The target is a CdiI immunity protein domain-containing protein from Pseudomonas, possibly just one domain of it: MMLKDPFLNVPFDPSLKWFIGVFDVYDREQDLGEELEKYNPNEHADREELIKNYALSLDYLSYRHKYALVEALKCCLSDKDYDFQSLFEIGEGEAASWPRSEWYNLEKPRDFLADVYQFARIIWMEDLQKASLEDPSTW

Our starting binder is a nanobody: QVQLVESGGALVQPGGSLRLSCAASGFIFRLYGMRWYRQAPGKEREWVAGMSPFGGETSYEDSVKGRFTISRDDARNTVYLQMNSLKPEDTAVYYCNVLRGKEYWGQGTQVTVSS

Predicted structure:
Amino acid sequence: MMLKDPFLNVPFDPSLKWFIGVFDVYDREQDLGEELEKYNPNEHADREELIKNYALSLDYLSYRHKYALVEALKCCLSDKDYDFQSLFEIGEGEAASWPRSEWYNLEKPRDFLADVYQFARIIWMEDLQKASLEDPSTW
Amino acid sequence: QVQLVESGGALVQPGGSLRLSCAASGFIFRLYGMRWYRQAPGKEREWVAGMSPFGGETSYEDSVKGRFTISRDDARNTVYLQMNSLKPEDTAVYYCNVLRGKEYWGQGTQVTVSS
Repeated sequence: MMLKDPFLNVPFDPSLKWFIGVFDVYDREQDLGEELEKYNPNEHADREELIKNYALSLDYLSYRHKYALVEALKCCLSDKDYDFQSLFEIGEGEAASWPRSEWYNLEKPRDFLADVYQFARIIWMEDLQKASLEDPSTW
Repeated sequence: QVQLVESGGALVQPGGSLRLSCAASGFIFRLYGMRWYRQAPGKEREWVAGMSPFGGETSYEDSVKGRFTISRDDARNTVYLQMNSLKPEDTAVYYCNVLRGKEYWGQGTQVTVSS
């Protein structure tokens, strides 16, 4: 309930956008964009690197934020009709861009987020276990 | 090592304007949101403004909305706080802050609003 955004003084919104925000290289093309362009998100090994070293490199999130995100992702993955492709869509006129052409028509976007879920449970295991000992309604 | 250095604090009359700067180093600046806090004499440090690392979202403490603007220059690794229509109640030491595993603080810069 009182869990706040790590940067803004508003309630935390556990949107799946937190996992992919790092890949939006608008206004960041020269450093982050060039670094990320080296990875093809449709290639299995590159996808793993993108997830482990970028999507889950959220060291400004507390263990409570991580738990909320993983629960939201779990709920979305259990919904067969959830549109994971929409997470990667950039609206007309929107100030956003991806590092490489493959992001604009990502192969199997549901599988991308499923992999995020699997790696998050491993990499954040201690944080998630700490959160599981608490009652989220008290947050 | 993370370092944050604030500057731009000054004595100014009510209704005046100031722009504070915070130069950052020791981390990949553009991947992190930045926050401004202030501490008035005899009071606890309070959050003033924040900026998300993604999407450029900002938010402000109610008493400064419409008067203060947070912004950043990623090429210079610098976050700014533009302060307009300053009031005596804005008198404080202003700090920038980044959350990167833990909180890091600058040394602060003094803003004094007085006739």

We number sequentially along each chain, without an antibody scheme. Every structure here is a prediction, and every statement about binding is inferred from those structures, with nothing measured.

Let's look at the site. A target loop presents the hydrophobic run P6, F7 and L8, followed by N9, and the binder meets it with R35, W47, P53, S59 and L99. Another target loop carries D59 and Y60: binder Y32 lies against both and hydrogen-bonds to D59, whose backbone also pairs with that of binder G101. Elsewhere, binder R30 rests on target R28 and forms a salt bridge with target D31, while binder L31 and F54 touch the target's helical residues L32 and G21, respectively.

We compare each mutant with the working design, the best so far, beginning with this nanobody.

## T58R and L99R

We begin with two swaps, T58R in CDR2 and L99R in CDR3, and predicted affinity is lower. Binder T58 only grazes target L8, but L99 sits against target P6 and Y60. The mutant has no reliable pose, so we cannot read its contacts. A charge may suit that nonpolar patch poorly, though either swap could be responsible.

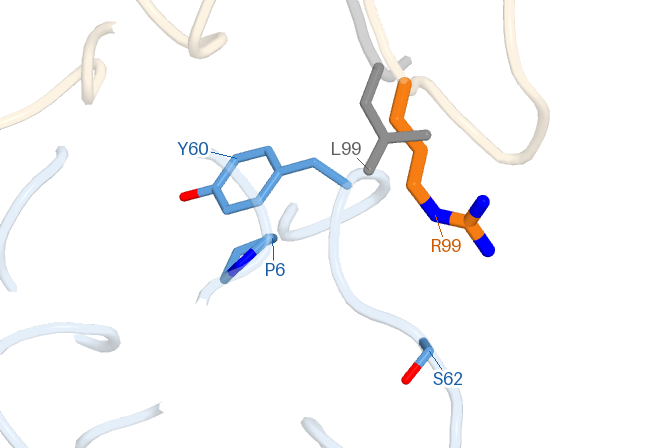
L99R beside target P6, Y60 and S62, with the old side chain gray, the new one orange and target residues blue. Throughout, dashed lines are the polar contacts of just the one model drawn; the discussion ignores those that don't recur across predictions.

## L31F and Y32F

In CDR1, L31F with Y32F underperforms in silico, and its placement is uncertain. Phenylalanine lacks the hydroxyl that binder Y32 can offer target D59, and it is bulkier than the leucine that meets target L32. Either difference might matter.

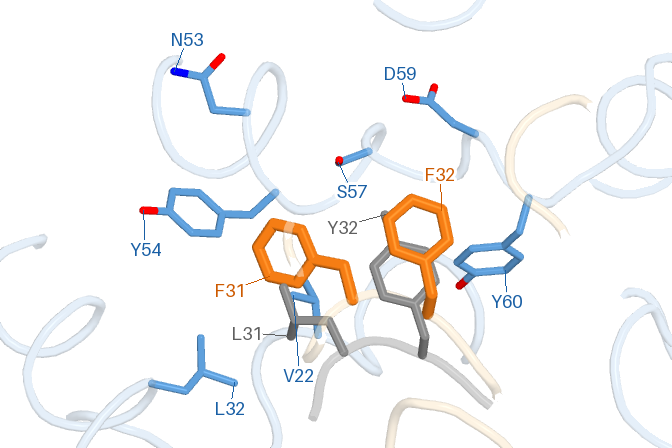
L31F and Y32F, with target residues including V22, L32, D59 and Y60.

## G50V

G50V, in CDR2, is predicted to destabilize the complex. The glycine lies just within reach of target F7 and L8. We have no dependable structure for the valine, but a branched side chain may crowd this loop.

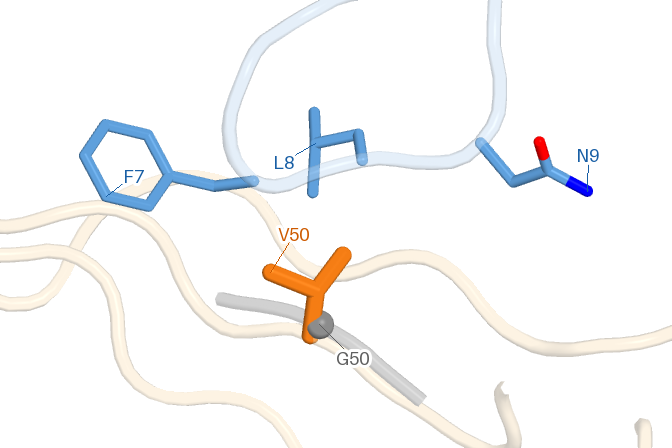
G50V laid onto the working design's pose, near target F7, L8 and N9.

## E57A

With E57A in CDR2, we expect a weaker binder. The glutamate only brushes target L8 at this stage, and the alanine mutant cannot be placed with confidence, so the contacts leave this result unexplained.

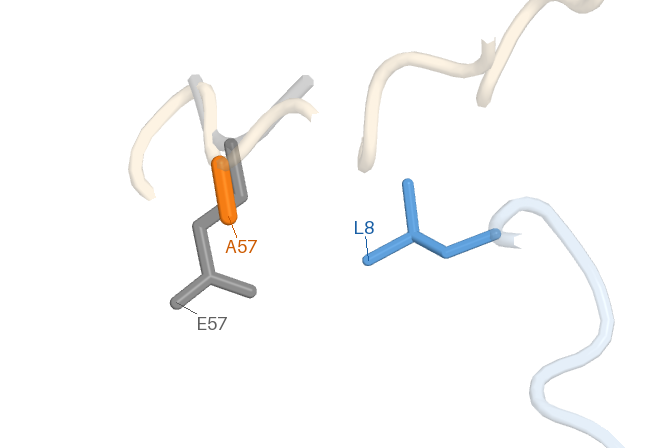
E57A next to target L8.

## G33W

Predicted affinity is lower for G33W in CDR1. Here the smallest residue, in marginal contact with target F7, becomes the largest. No convincing pose emerges, and a reasonable guess is that the indole ring has no room.

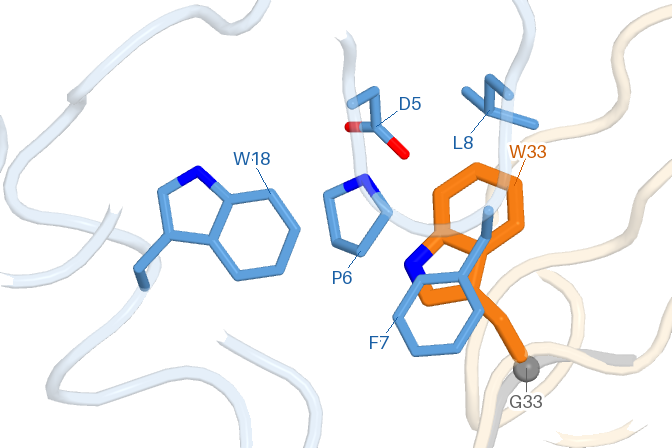
G33W overlaid on the working design's pose, with target D5, P6, F7, L8 and W18.

## S52T

The CDR2 swap S52T underperforms the working design in silico. The serine skims target F7 and L8, and threonine adds only a methyl group. Branching so near the backbone may be awkward here, but the modelled complex is too uncertain to tell.

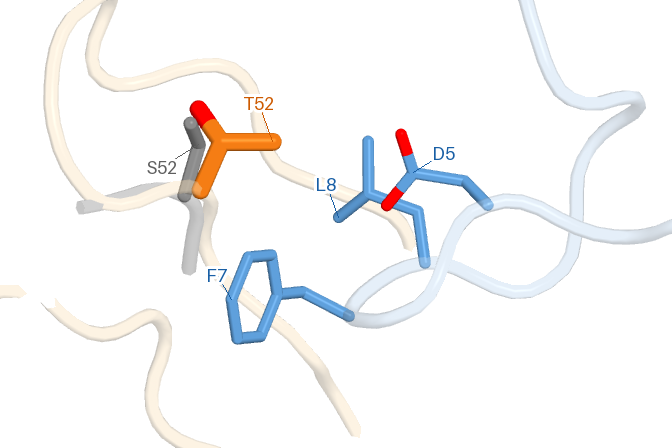
S52T alongside target D5, F7 and L8.

## Y32K and G33M

Together, Y32K and G33M in CDR1 are predicted to destabilize the complex. We remove the ring that lies on target D59 and Y60 and add a long side chain near target F7. Lost packing and crowding are both plausible, and there is no trustworthy pose to help us choose.

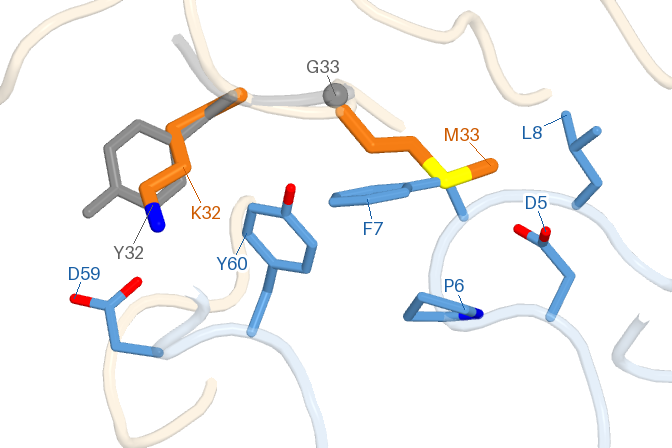
Y32K and G33M placed on the working design's pose, with target residues including F7, D59 and Y60.

## G50L

Back in CDR2, G50L is expected to be a weaker binder, and its binding mode is unresolved. Leucine would seem a natural partner for target F7 and L8, which the glycine hardly reaches. Yet it fares like valine, suggesting that space matters more here than hydrophobicity.

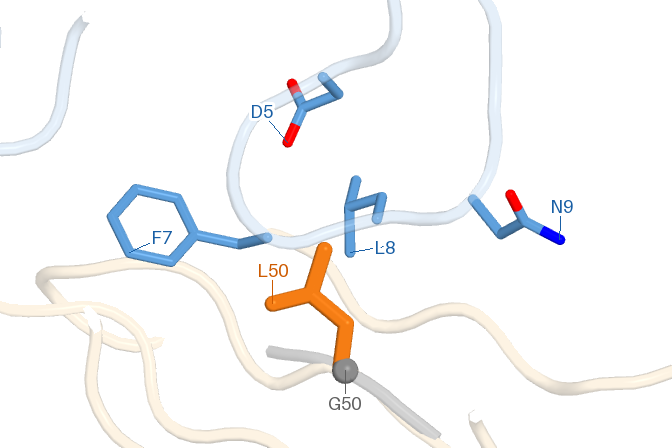
G50L superposed on the working design's pose, near target D5, F7, L8 and N9.

## G33A and F54Y

Pair G33A in CDR1 with F54Y in CDR2, and predicted affinity is lower. One swap adds a methyl near target F7, and the other adds a hydroxyl to the ring touching target G21. The mutant has no settled pose. Crowding at binder position 33 would fit the earlier results, but the tyrosine could also be the cause.

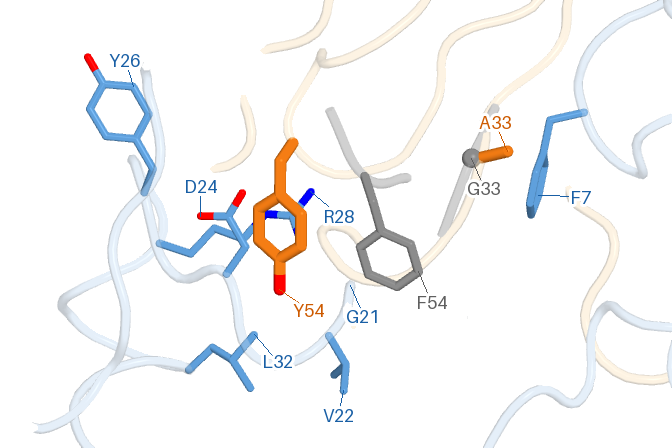
F54Y and G33A laid onto the working design's pose, with target residues including F7, G21 and V22.

## R100K

R100K, in CDR3, is predicted to stabilize the complex. The arginine makes only glancing contact with target D59, whereas the lysine forms a salt bridge with it. Both are positive, so the likely difference is geometry: the shorter lysine may place its charge more easily beside the carboxylate. We carry K100 forward in the working design.

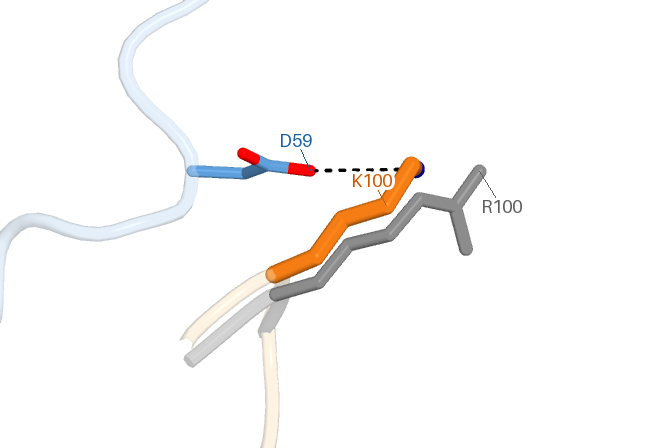
R100K beside target D59.

## G33E

For G33E in CDR1, predicted affinity is far lower, and no reliable pose is found. Where glycine just grazes target F7, glutamate brings both bulk and a charge that is costly to bury. Every mutant with a side chain here has lost ground, which points to a tight space.

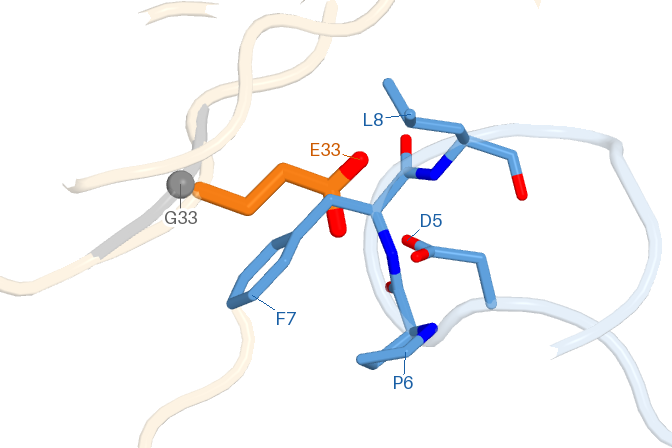
G33E overlaid on the working design's pose, with target D5, P6, F7 and L8.

## L31I

The CDR1 mutant L31I underperforms in silico. In the current working design, this leucine rests against target V22. We cannot place the isoleucine confidently, but it has the same size and similar hydrophobicity, so shape may be what counts. That would also fit the earlier mutant containing L31F.

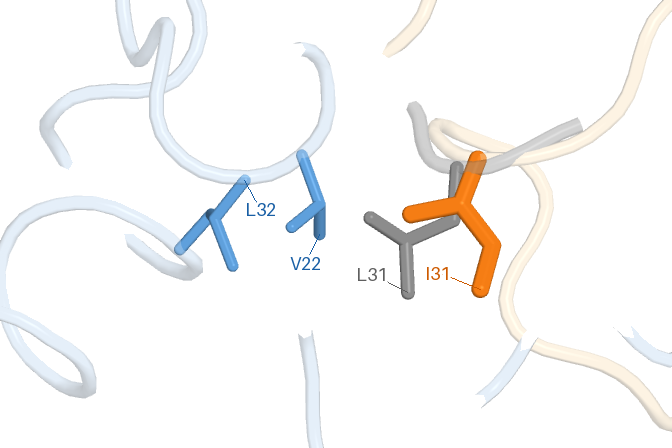
L31I with target V22 and L32.

## P53I

P53I, in CDR2, is expected to be a far stronger binder. Proline touches target F7, while isoleucine keeps that contact and also reaches target W18. Its neighbours adjust too: binder S52 settles against target L8, and binder F54 leaves target V22 for K17 and W18. A hydrogen bond from binder N77 to target R28 is lost.

Better coverage of the aromatic patch probably outweighs those losses, perhaps helped by freeing the backbone from proline's ring. I53 joins K100 in the working design.

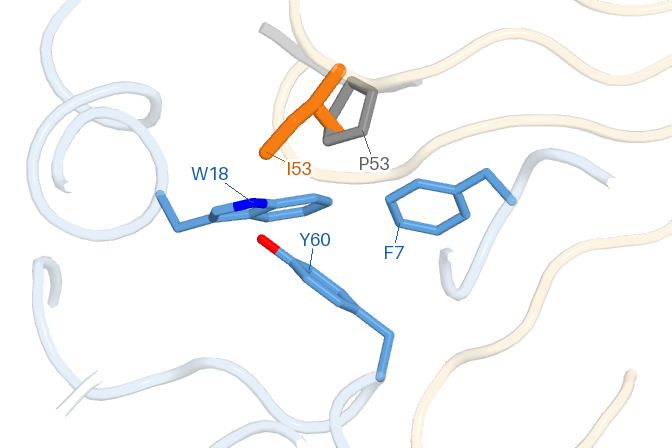
P53I among target F7, W18 and Y60.

## E57R

Reversing a CDR2 charge with E57R is predicted to destabilize the complex. By now the glutamate forms a salt bridge with target K17, and arginine gives that up to lie against target L8. The lost pairing is a plausible cost, although alanine also did poorly before that bridge appeared, so it may not be the whole explanation.

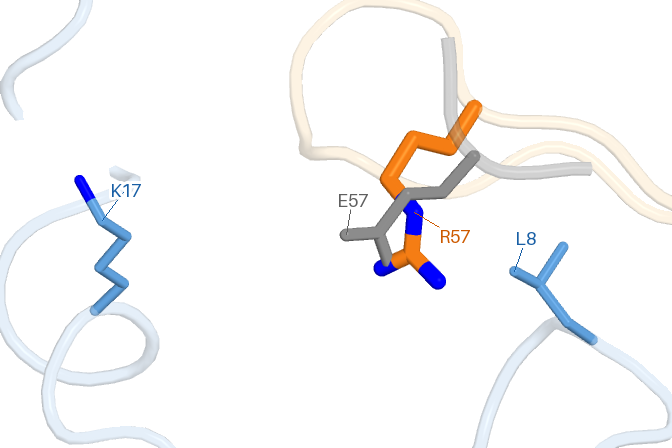
E57R with target L8 and K17.

## G55R and L99P

Combining G55R in CDR2 with L99P in CDR3 makes predicted affinity far higher. Binder G55 has no consistent partner. The arginine forms a salt bridge with target D24, lies against target Y26 and hydrogen-bonds to the backbone of target Y26 and A95. Proline keeps the leucine's contact with target Y60 and adds target F7, a sensible setting for a compact nonpolar ring.

Elsewhere, binder W47 gains a hydrogen bond to the backbone of target F7, and binder I53 reaches target Y60. We cannot divide the credit between the swaps, and both enter the working design.

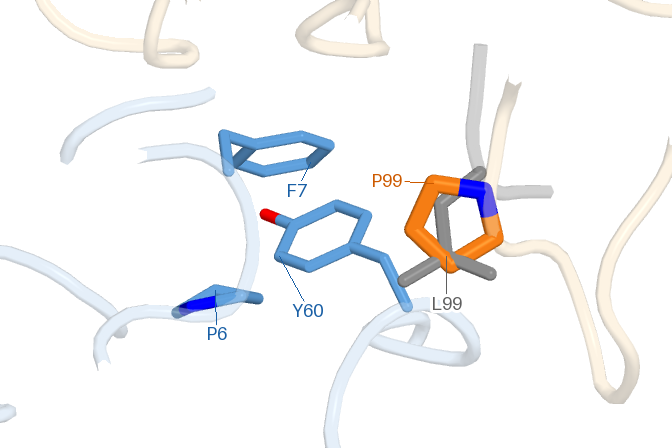
L99P near target P6, F7 and Y60.

## G50I

G50I, in CDR2, underperforms by a wide margin in silico. The glycine still only skirts target F7 and L8, and the mutant has no credible pose. Valine, leucine and isoleucine now all suggest that there is too little room for a bulky side chain.

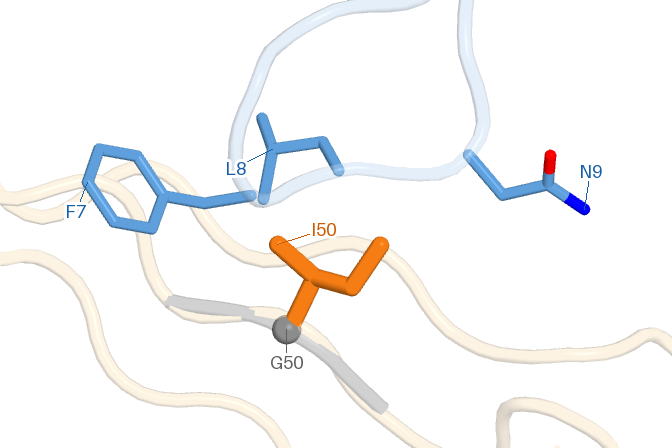
G50I placed on the working design's pose, beside target F7, L8 and N9.

## R30N and R55V

R30N in CDR1 with R55V in CDR2 leaves predicted affinity essentially unchanged. Asparagine retains the packing and backbone hydrogen bond with target R28, but loses the contacts with target D31 and L32, salt bridge included. Valine scarcely reaches target D24 and Y26, giving up the arginine's polar network.

Why so little effect? Perhaps these charged groups are about as well satisfied by water as by each other. We keep the working design.

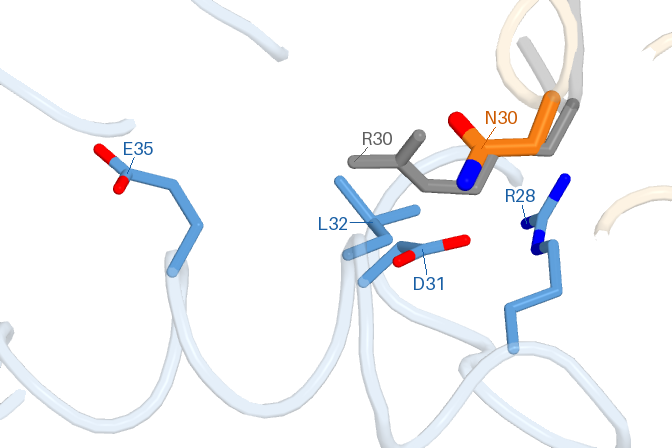
R30N with target R28, D31, L32 and E35.

## R55K

On its own, R55K in CDR2 performs about the same in silico. Lysine trades the contacts with target D24, Y26 and A95 for a salt bridge with target D27, and binder R30 loses its backbone hydrogen bond to target R28. The particular contacts of binder R55 again look dispensable, though it stays in the working design.

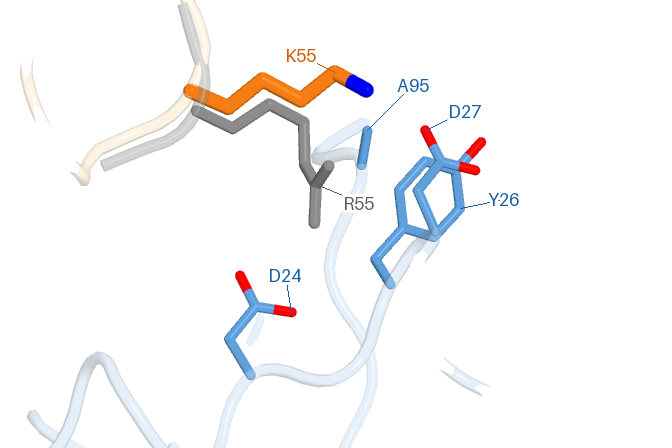
R55K near target D24, Y26, D27 and A95.

## What this target asks for

The best design overall carries P53I, G55R, L99P and R100K, and its predicted affinity is far higher than the starting nanobody's: QVQLVESGGALVQPGGSLRLSCAASGFIFRLYGMRWYRQAPGKEREWVAGMSIFRGETSYEDSVKGRFTISRDDARNTVYLQMNSLKPEDTAVYYCNVPKGKEYWGQGTQVTVSS

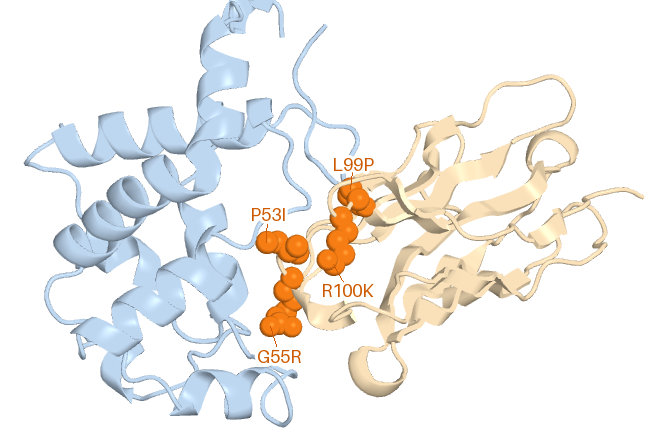
The whole final complex, with the target pale blue, the binder pale orange and side chains that differ from the start as orange spheres.

The predictions favor close nonpolar packing on target F7, L8, W18 and Y60. Isoleucine at binder position 53 is the clearest case, flanked by S52 and the aromatic F54. Binder P99 fits this picture, although its benefit is never separated from that of G55R. Binder R35, W47 and S59 hydrogen-bond to the backbone of the target's P6 to N9 loop, but no swap tests them.

Around target D59, the predictions favor lysine at binder position 100, alongside the hydrogen bonds from binder Y32 and G101. They also favor keeping binder E57 opposite target K17, and binder L31 against target V22 and L32. Binder positions 30 and 55 appear more tolerant, despite their salt bridges.

What should we avoid? The predictions argue against replacing the binder's glycines at 33 and 50, branching next to the backbone at 31 or 52, and removing the acid at 57. A residue that hardly touches this target may still have very little room to grow.